# Mutations in a minibinder against a bacterial transmembrane protein

The target is a bacterial transmembrane protein, possibly a single domain of it: MNAMENVLTFWFEESAPKQWFEKSAKFDSIVTQRFAGIMERAAKGELAYWRVSIRGRLAEIIILDQFSRNIWRDTPKAFAQDNMALVLAQEAIKQTDYNLLTLSQRKFILMPFMHSESSFIHQQAVELFRGLGDDSTLNYEMQHKAIIDRFGRYPHRNEILRRQSTQDEITFLQQPNSSF

The starting minibinder: SMSEEEREENVAFDLFMAASLVASGDAPDDEANLERALESYLDRGVSVETVRRIAAMDEELGAIIRRALERVLRRR

In silico complex, binder last:
Amino acid sequence: MNAMENVLTFWFEESAPKQWFEKSAKFDSIVTQRFAGIMERAAKGELAYWRVSIRGRLAEIIILDQFSRNIWRDTPKAFAQDNMALVLAQEAIKQTDYNLLTLSQRKFILMPFMHSESSFIHQQAVELFRGLGDDSTLNYEMQHKAIIDRFGRYPHRNEILRRQSTQDEITFLQQPNSSF
Amino acid sequence: SMSEEEREENVAFDLFMAASLVASGDAPDDEANLERALESYLDRGVSVETVRRIAAMDEELGAIIRRALERVLRRR
């Protein structure tokens, strides 16, 4: 099985849906052990030949947007590939075979839009998530957009990125569980 | 047309996403959001048995889903 299909099999067949969203050192270790090498290639742009198919585009986006967050959790590197993943997602949604992906696969194509700190991108993202026809995921995009509309960035990234928080952001971060 | 397996995967995607936010405790609306997702799926014909099967995939996040389902069912 080639590297592209190994990524997709791992994410959609070997992983349960809960693992997409939980924070787990064990799961992060598995991603790191198996995919750190292909992650390095993806970060250098070496996987352009995967883009001949929508499945290859999906796999590259998952590496850059999702695996980076598993491999480099709680470090600036977790976010370092977000703009590349976003540009690839912008191209992927234009492909005639994009609508052949499952709904979950299309949600992962769109995740880089949700991860953007650009209010301009979130204006577009709302319509893309609405087009999926899934009210729950659209609601989460709207919540993310509200944060970007308010602060121009995600305040929870400030410590990791060594960005000084504003007082409004400090107040936001101290909502219900700031000490825990 | 979406297969039954694909439909269940999408329901699982949404419920585990919502449950993970409840588990993190980051916002006061997270439990209400999970309950709204459950109500929406039940209204669209997803069975209670399907939700319970999805919740059985995980002990911690599944327990969160089951408790929210119980609250939704009491209101219906």

Every structure and outcome described here is computed rather than measured, and is best read as a plausible estimate.

1. F16M replaces a phenylalanine in the binder's first helix that rests against the target's Pro17 and Lys18. The mutation is predicted to destabilize the complex relative to the starting design, which remains the running best. The variant cannot be placed reliably on the target, so its contacts are unknown. A flat ring may cover the proline and the lysine's hydrocarbon stem better than a flexible methionine can.

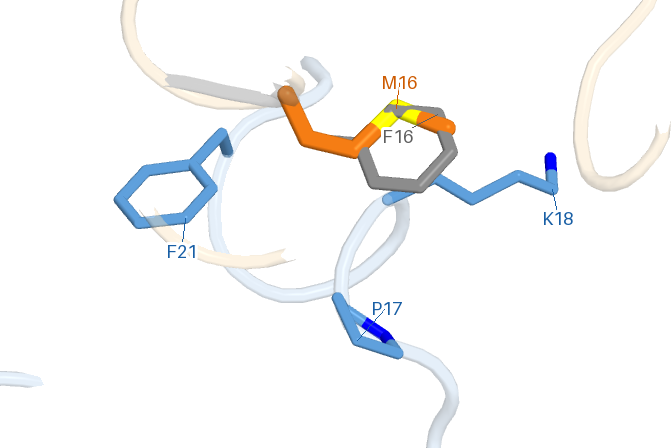
F16M beside target Pro17, Lys18 and Phe21, with the old side chain gray, the new one orange and target residues blue. The close-ups each come from a single predicted structure, whose polar contacts are dashed; the text counts only contacts that most of the models share.

2. N10I puts isoleucine in place of a first-helix asparagine that touches the target's Leu103. The variant comes out behind in the prediction, with no dependable binding geometry. Although a neighboring leucine might seem to invite a hydrophobic partner, the site may need the shape or the polar amide of asparagine.

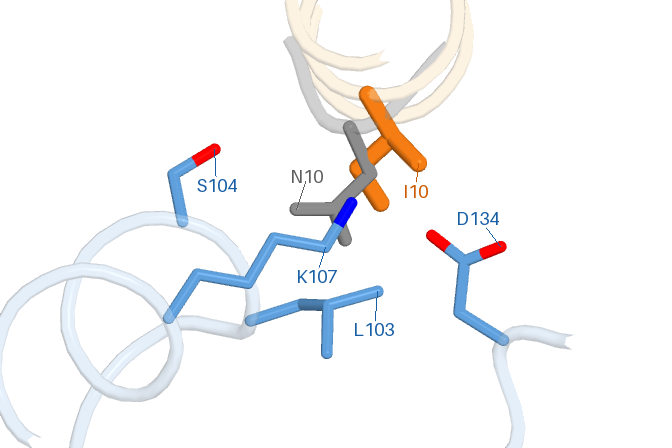
N10I with target Leu103, Ser104, Lys107 and Asp134.

3. N10D turns the same asparagine, next to target Leu103, into aspartate. The modelled interaction gets much weaker, and the binder's placement is uncertain. Because the two side chains are nearly the same size, the likely cause is the added negative charge or the loss of the amide's ability to donate hydrogen bonds.

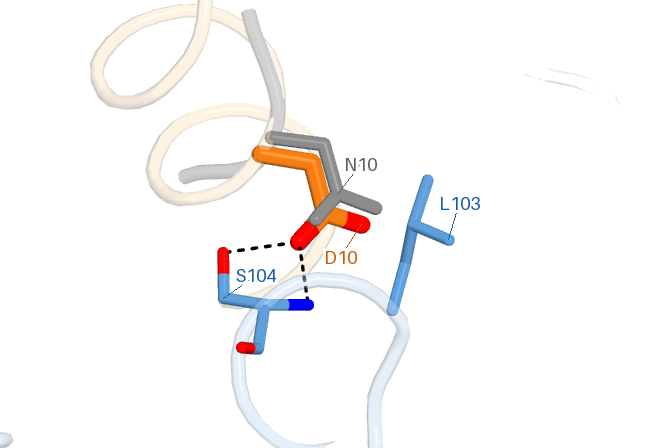
N10D near target Leu103 and Ser104.

4. G25N adds a side chain to a binder loop glycine that only grazes the target's Asn177. The prediction is essentially unchanged, and the mutation is not kept. Asn25 finds no lasting partner on the target, which suggests that the loop accepts the amide without having a use for it.

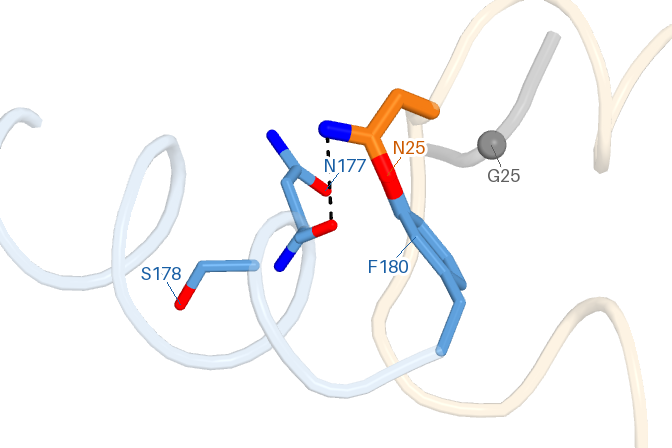
G25N with target Asn177, Ser178 and Phe180.

5. E6V replaces a first-helix glutamate that lies against target Thr102 and hydrogen-bonds to the backbone of Leu103. The variant comes out about level in the prediction and is set aside. Val6 makes no steady contact, and the binder shifts, separating its Met2 from target Leu103 and its Glu9 from target Trp20 and Ser104. Binder Glu4 appears to compensate, taking over the backbone hydrogen bond and forming a salt bridge with target Arg106.

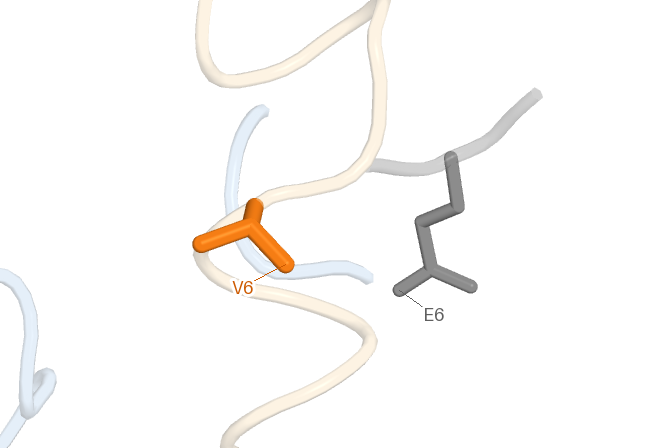
E6V, with the old binder laid onto the new pose and no target residue near enough to draw.

6. N10Y places a large aromatic side chain where the binder's Asn10 meets target Leu103. This variant is expected to be a far weaker binder, and no trustworthy arrangement of the complex emerges. Crowding is a possible cause. Taken with isoleucine and aspartate, the result suggests that this position prefers a side chain that is compact, polar and uncharged.

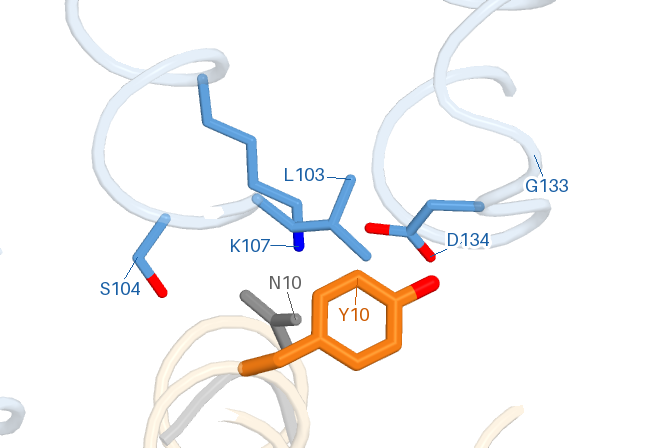
N10Y among target Leu103, Ser104, Lys107, Gly133 and Asp134.

7. A12M lengthens a first-helix alanine whose methyl group meets the target's Pro17. The modelled interaction gets weaker. With the binder's position unresolved, there are no contacts to explain the loss, but alanine may permit a close approach to the proline that methionine obstructs.

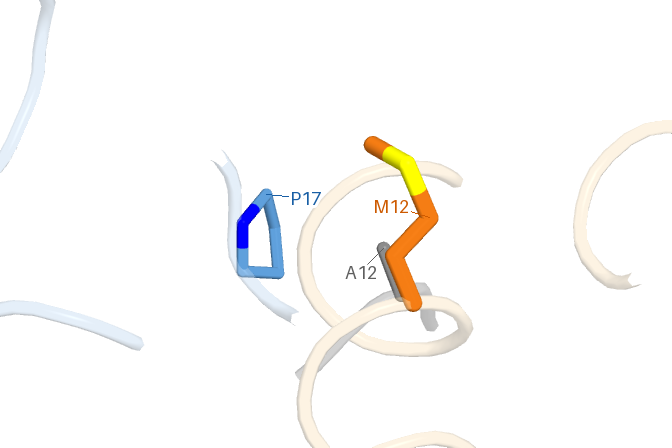
A12M next to target Pro17.

8. D26F exchanges a binder loop aspartate, in only faint contact with target Pro176, for phenylalanine. The mutation is predicted to stabilize the complex greatly, and the variant becomes the running best. The binder shifts, and the ring settles among target Gln143, His144, Ile147, Tyr154 and His156, while the residue's backbone hydrogen-bonds to His156. The first helix also gains contacts: binder Met17 reaches target Met114, binder Leu21 meets target His144, and binder Asp14 adds a backbone hydrogen bond with target Tyr140. The likely reason is that phenylalanine fills a largely aromatic and hydrophobic site where a carboxylate would be costly to bury, seating the neighboring helix better as well.

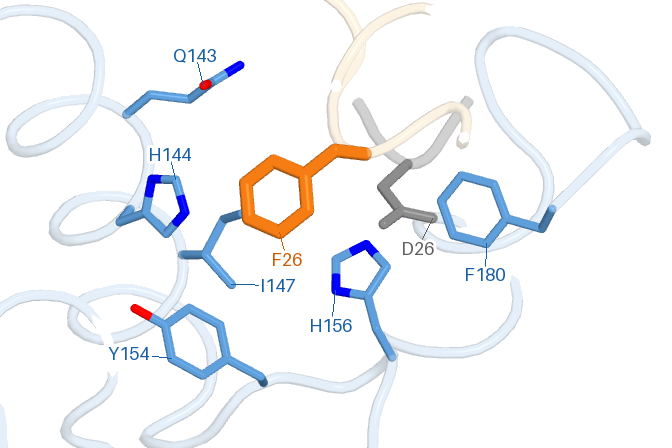
D26F with target Gln143, His144, Ile147, Tyr154 and His156, the old binder laid onto the new pose.

9. A37E, made in the design that now carries Phe26, changes a second-helix alanine that lightly brushes target Ser136 and Tyr140. It comes out behind the running best in the prediction. Glu37 presses against both residues and hydrogen-bonds to target Ser136 and Asn139, and binder Ala27 and Leu61 gain contacts too. However, binder Glu9 loses its packing with target Ser104, binder Asp14 its bond with target Tyr140, and binder Leu21 its contact with target His144. The additions apparently do not repay the disturbance to the first helix.

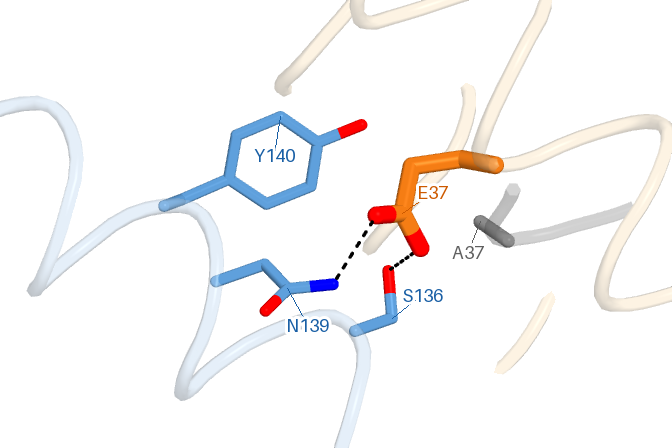
A37E facing target Ser136, Asn139 and Tyr140.

10. M57E puts glutamate at a third-helix position where methionine just reaches target Lys18. Predicted stability stays about the same, and methionine is retained. Glu57 makes a backbone hydrogen bond with the lysine, but binder Asp58 loses its salt bridge to it, so one polar interaction seems simply to replace another.

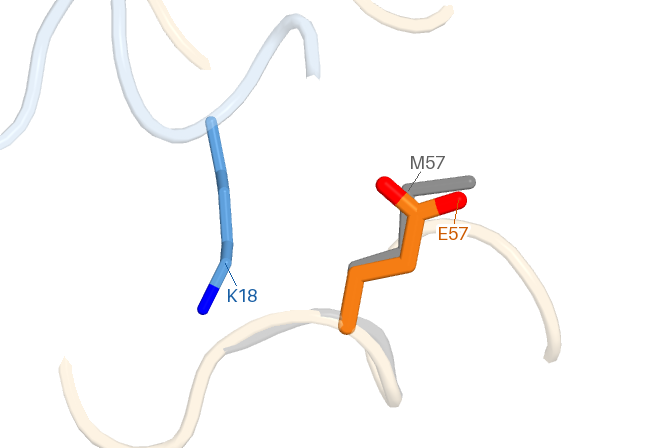
M57E beside target Lys18.

11. M17A trims a first-helix methionine that contacts target Phe21, Met111, Met114 and Tyr140. The modelled interaction is about as strong as before, and the running best stands. Alanine still touches both aromatic residues but reaches neither methionine. Contacts elsewhere rearrange, with binder Asn10 trading hydrogen bonds to target Lys107 and Asp134 for one to Ser104. Either the long side chain contributes little, or such adjustments make up for its absence.

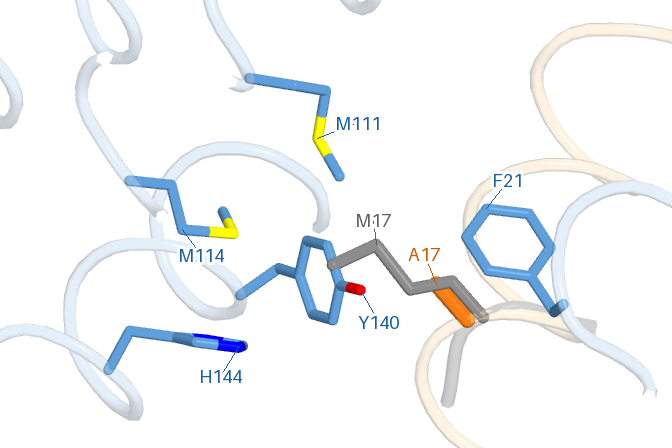
M17A with target Phe21, Met111, Met114, Tyr140 and His144.

12. F13K substitutes lysine for a first-helix phenylalanine surrounded by target Trp20, Phe21, Lys107, Phe108 and Met111. The mutation is predicted to destabilize the complex severely, leaving no credible docked arrangement. It probably removes extensive aromatic packing while forcing a positive charge into a mostly nonpolar pocket, close to the target's own Lys107.

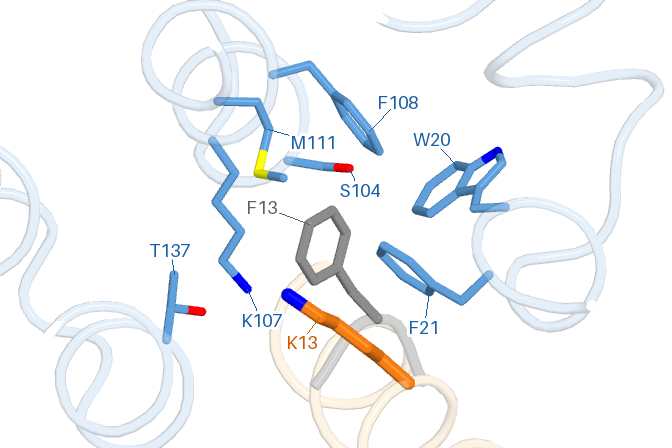
F13K amid target Trp20, Phe21, Lys107, Phe108 and Met111.

13. M17F introduces a ring where the binder's Met17 lies among target Phe21, Met111, Met114 and Tyr140. The prediction is roughly a tie, so the mutation is not carried forward. Phe17 exchanges target Met111 for His144. Binder Tyr41 gains a hydrogen bond to target Asp134, while binder Asp14 and Phe16 lose their links to target Tyr140 and Phe21, respectively. Since alanine, methionine and phenylalanine fare alike, position 17 seems tolerant of nonpolar side chains of very different sizes.

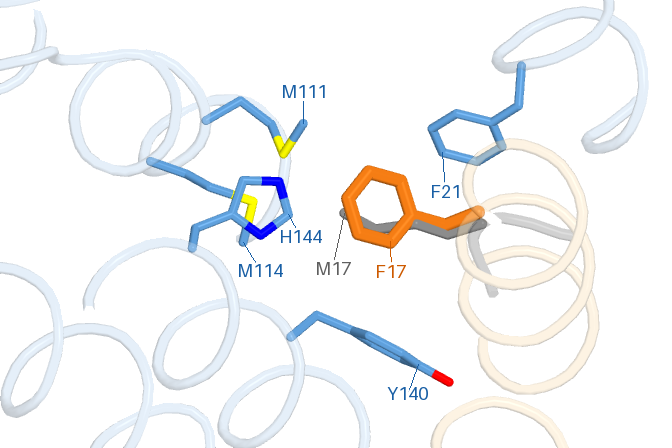
M17F among target Phe21, Met111, Met114, Tyr140 and His144.

14. A18P puts proline in place of a first-helix alanine that sits against target Tyr140. The variant is expected to be a weaker binder. Proline keeps the tyrosine contact, but binder Leu21 parts from target His144, and binder Asn10 switches from target Lys107 and Asp134 to Ser104. Proline lacks the backbone amide hydrogen that helps hold a helix together, so it plausibly distorts the binding face.

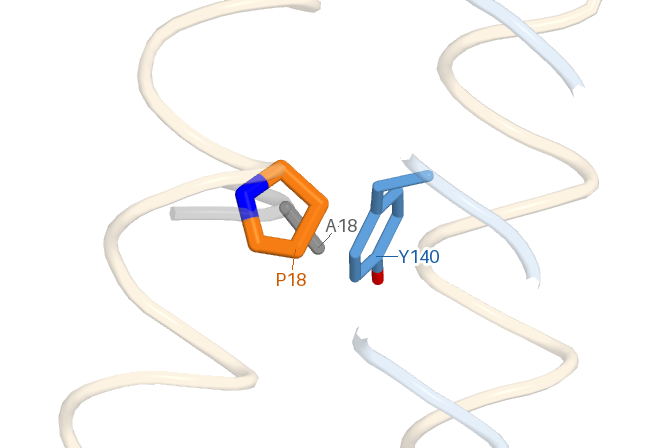
A18P against target Tyr140.

15. A37Q places glutamine at the second-helix alanine that skims target Ser136 and Tyr140. The modelled interaction weakens. Gln37 contacts both and hydrogen-bonds to the tyrosine, which also picks up binder Asn33 and Leu34. Meanwhile binder Asn10 and Asp14 lose hydrogen bonds with target Asp134 and Tyr140, and binder Met17 leaves target Met114. Glutamate fell behind too, so length is a likelier cause than charge: both side chains seem to engage the second helix at the expense of the first.

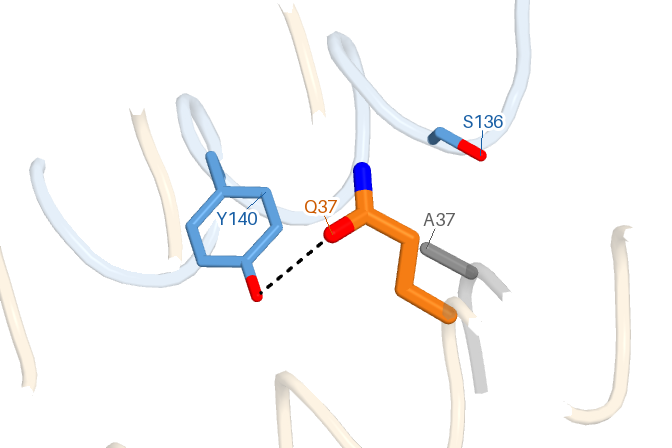
A37Q near target Ser136 and Tyr140.

16. A18M enlarges the binder alanine that meets target Tyr140 from the first helix. It falls behind in the prediction. Met18 loses the tyrosine and makes only glancing contact with target Ser136, and binder Glu9, Asp14 and Met17 all give up interactions. Methionine is comfortable in helices, so bulk is the probable difficulty. Alanine appears to suit this spot by being both small and helix-forming.

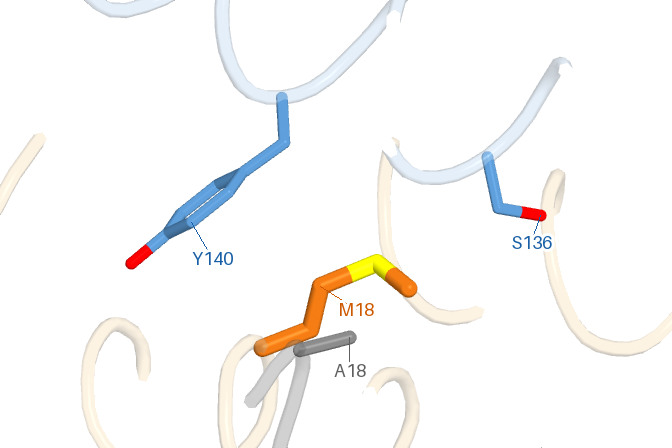
A18M with target Ser136 and Tyr140.

17. N33L converts a second-helix asparagine, at the fringe of target Tyr140 and Gln143, to leucine. The variant comes out ahead in the prediction and becomes the running best. Leu33 rests fully against both residues, with no contacts gained or lost elsewhere. Similar in size to asparagine but nonpolar, it likely covers the tyrosine ring and the glutamine's stem without displacing the first helix. Its greater preference for helices may also help.

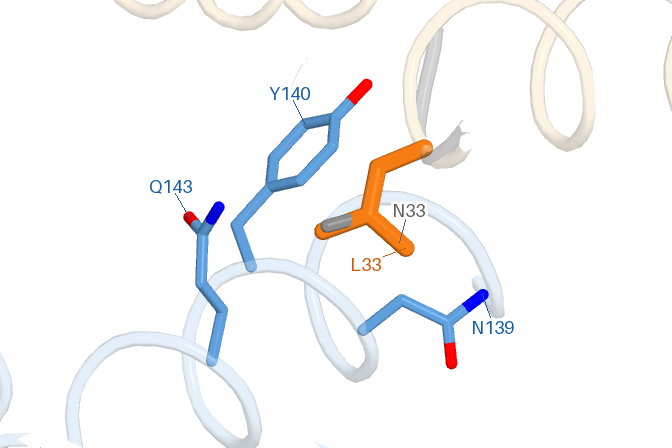
N33L beside target Asn139, Tyr140 and Gln143.

18. D14Y alters the first helix of the design carrying Phe26 and Leu33. The binder's Asp14 forms a salt bridge with target Lys107, touches Ser136, hydrogen-bonds to Thr137 and has a backbone hydrogen bond with Tyr140, but it also lies near the like charge of target Asp134. The mutation is predicted to destabilize the complex greatly. Tyr14 leans on target Ser136, Thr137 and Tyr140 without any of those polar bonds, and binder Met17 and Leu21 lose target Met114 and His144. The polar network appears to be worth much more than any relief from charge repulsion.

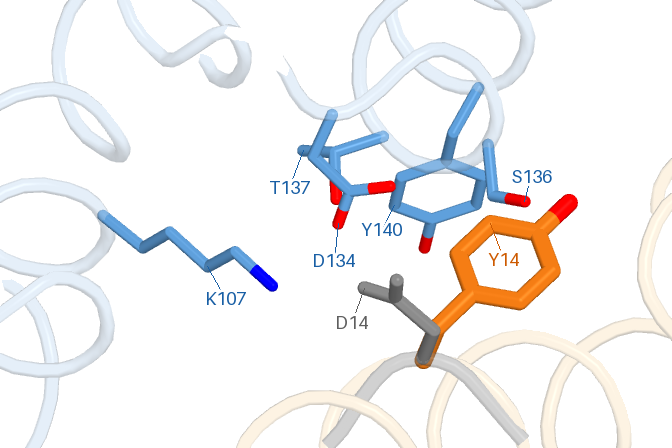
D14Y among target Lys107, Asp134, Ser136, Thr137 and Tyr140.

The best design overall carries D26F and N33L. Its interface is predicted with confidence, and it is expected to be a far stronger binder than the starting design.

Its sequence: SMSEEEREENVAFDLFMAASLVASGFAPDDEALLERALESYLDRGVSVETVRRIAAMDEELGAIIRRALERVLRRR

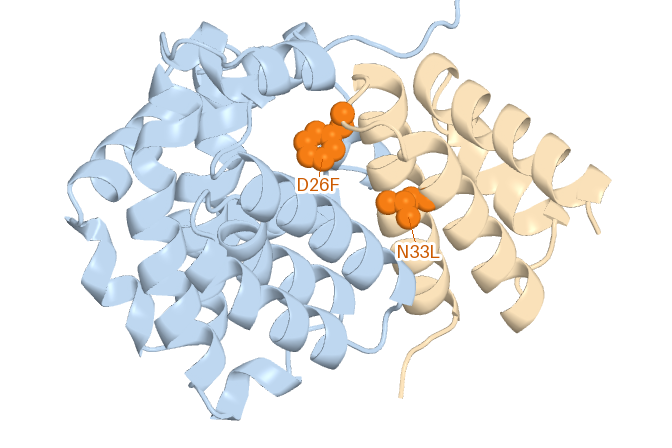
The whole final complex, with the target pale blue, the binder pale orange and the side chains from D26F and N33L as orange spheres.

Against this target, the predictions favor a binder with two aromatic anchors. Phe13, on the first helix, occupies the pocket formed by target Trp20, Phe21, Lys107 and Phe108. Phe26, in the following loop, reaches the site around target His144, Ile147, Tyr154 and His156. They also favor a ring at binder position 16, over target Pro17 and Lys18, and a leucine at position 33, against target Tyr140 and Gln143. The polar preferences are specific: aspartate at binder position 14 pairs with target Lys107 and Thr137, and neutral asparagine at position 10 outperforms every replacement tried.

At binder positions 12, 18 and 37, the predictions favor alanine, probably because it lets the helices lie close to target Pro17 and Tyr140. Binder position 17 accepts small or large nonpolar residues, and the single mutations tried at positions 6, 25 and 57 make little difference. The changes to avoid are a positive charge at position 13, a negative charge or a large ring at position 10, tyrosine in place of Asp14, proline at position 18, and long side chains at the close-fitting alanines. Even added hydrogen bonds can leave the modelled complex weaker when they come at the cost of the first helix's contacts.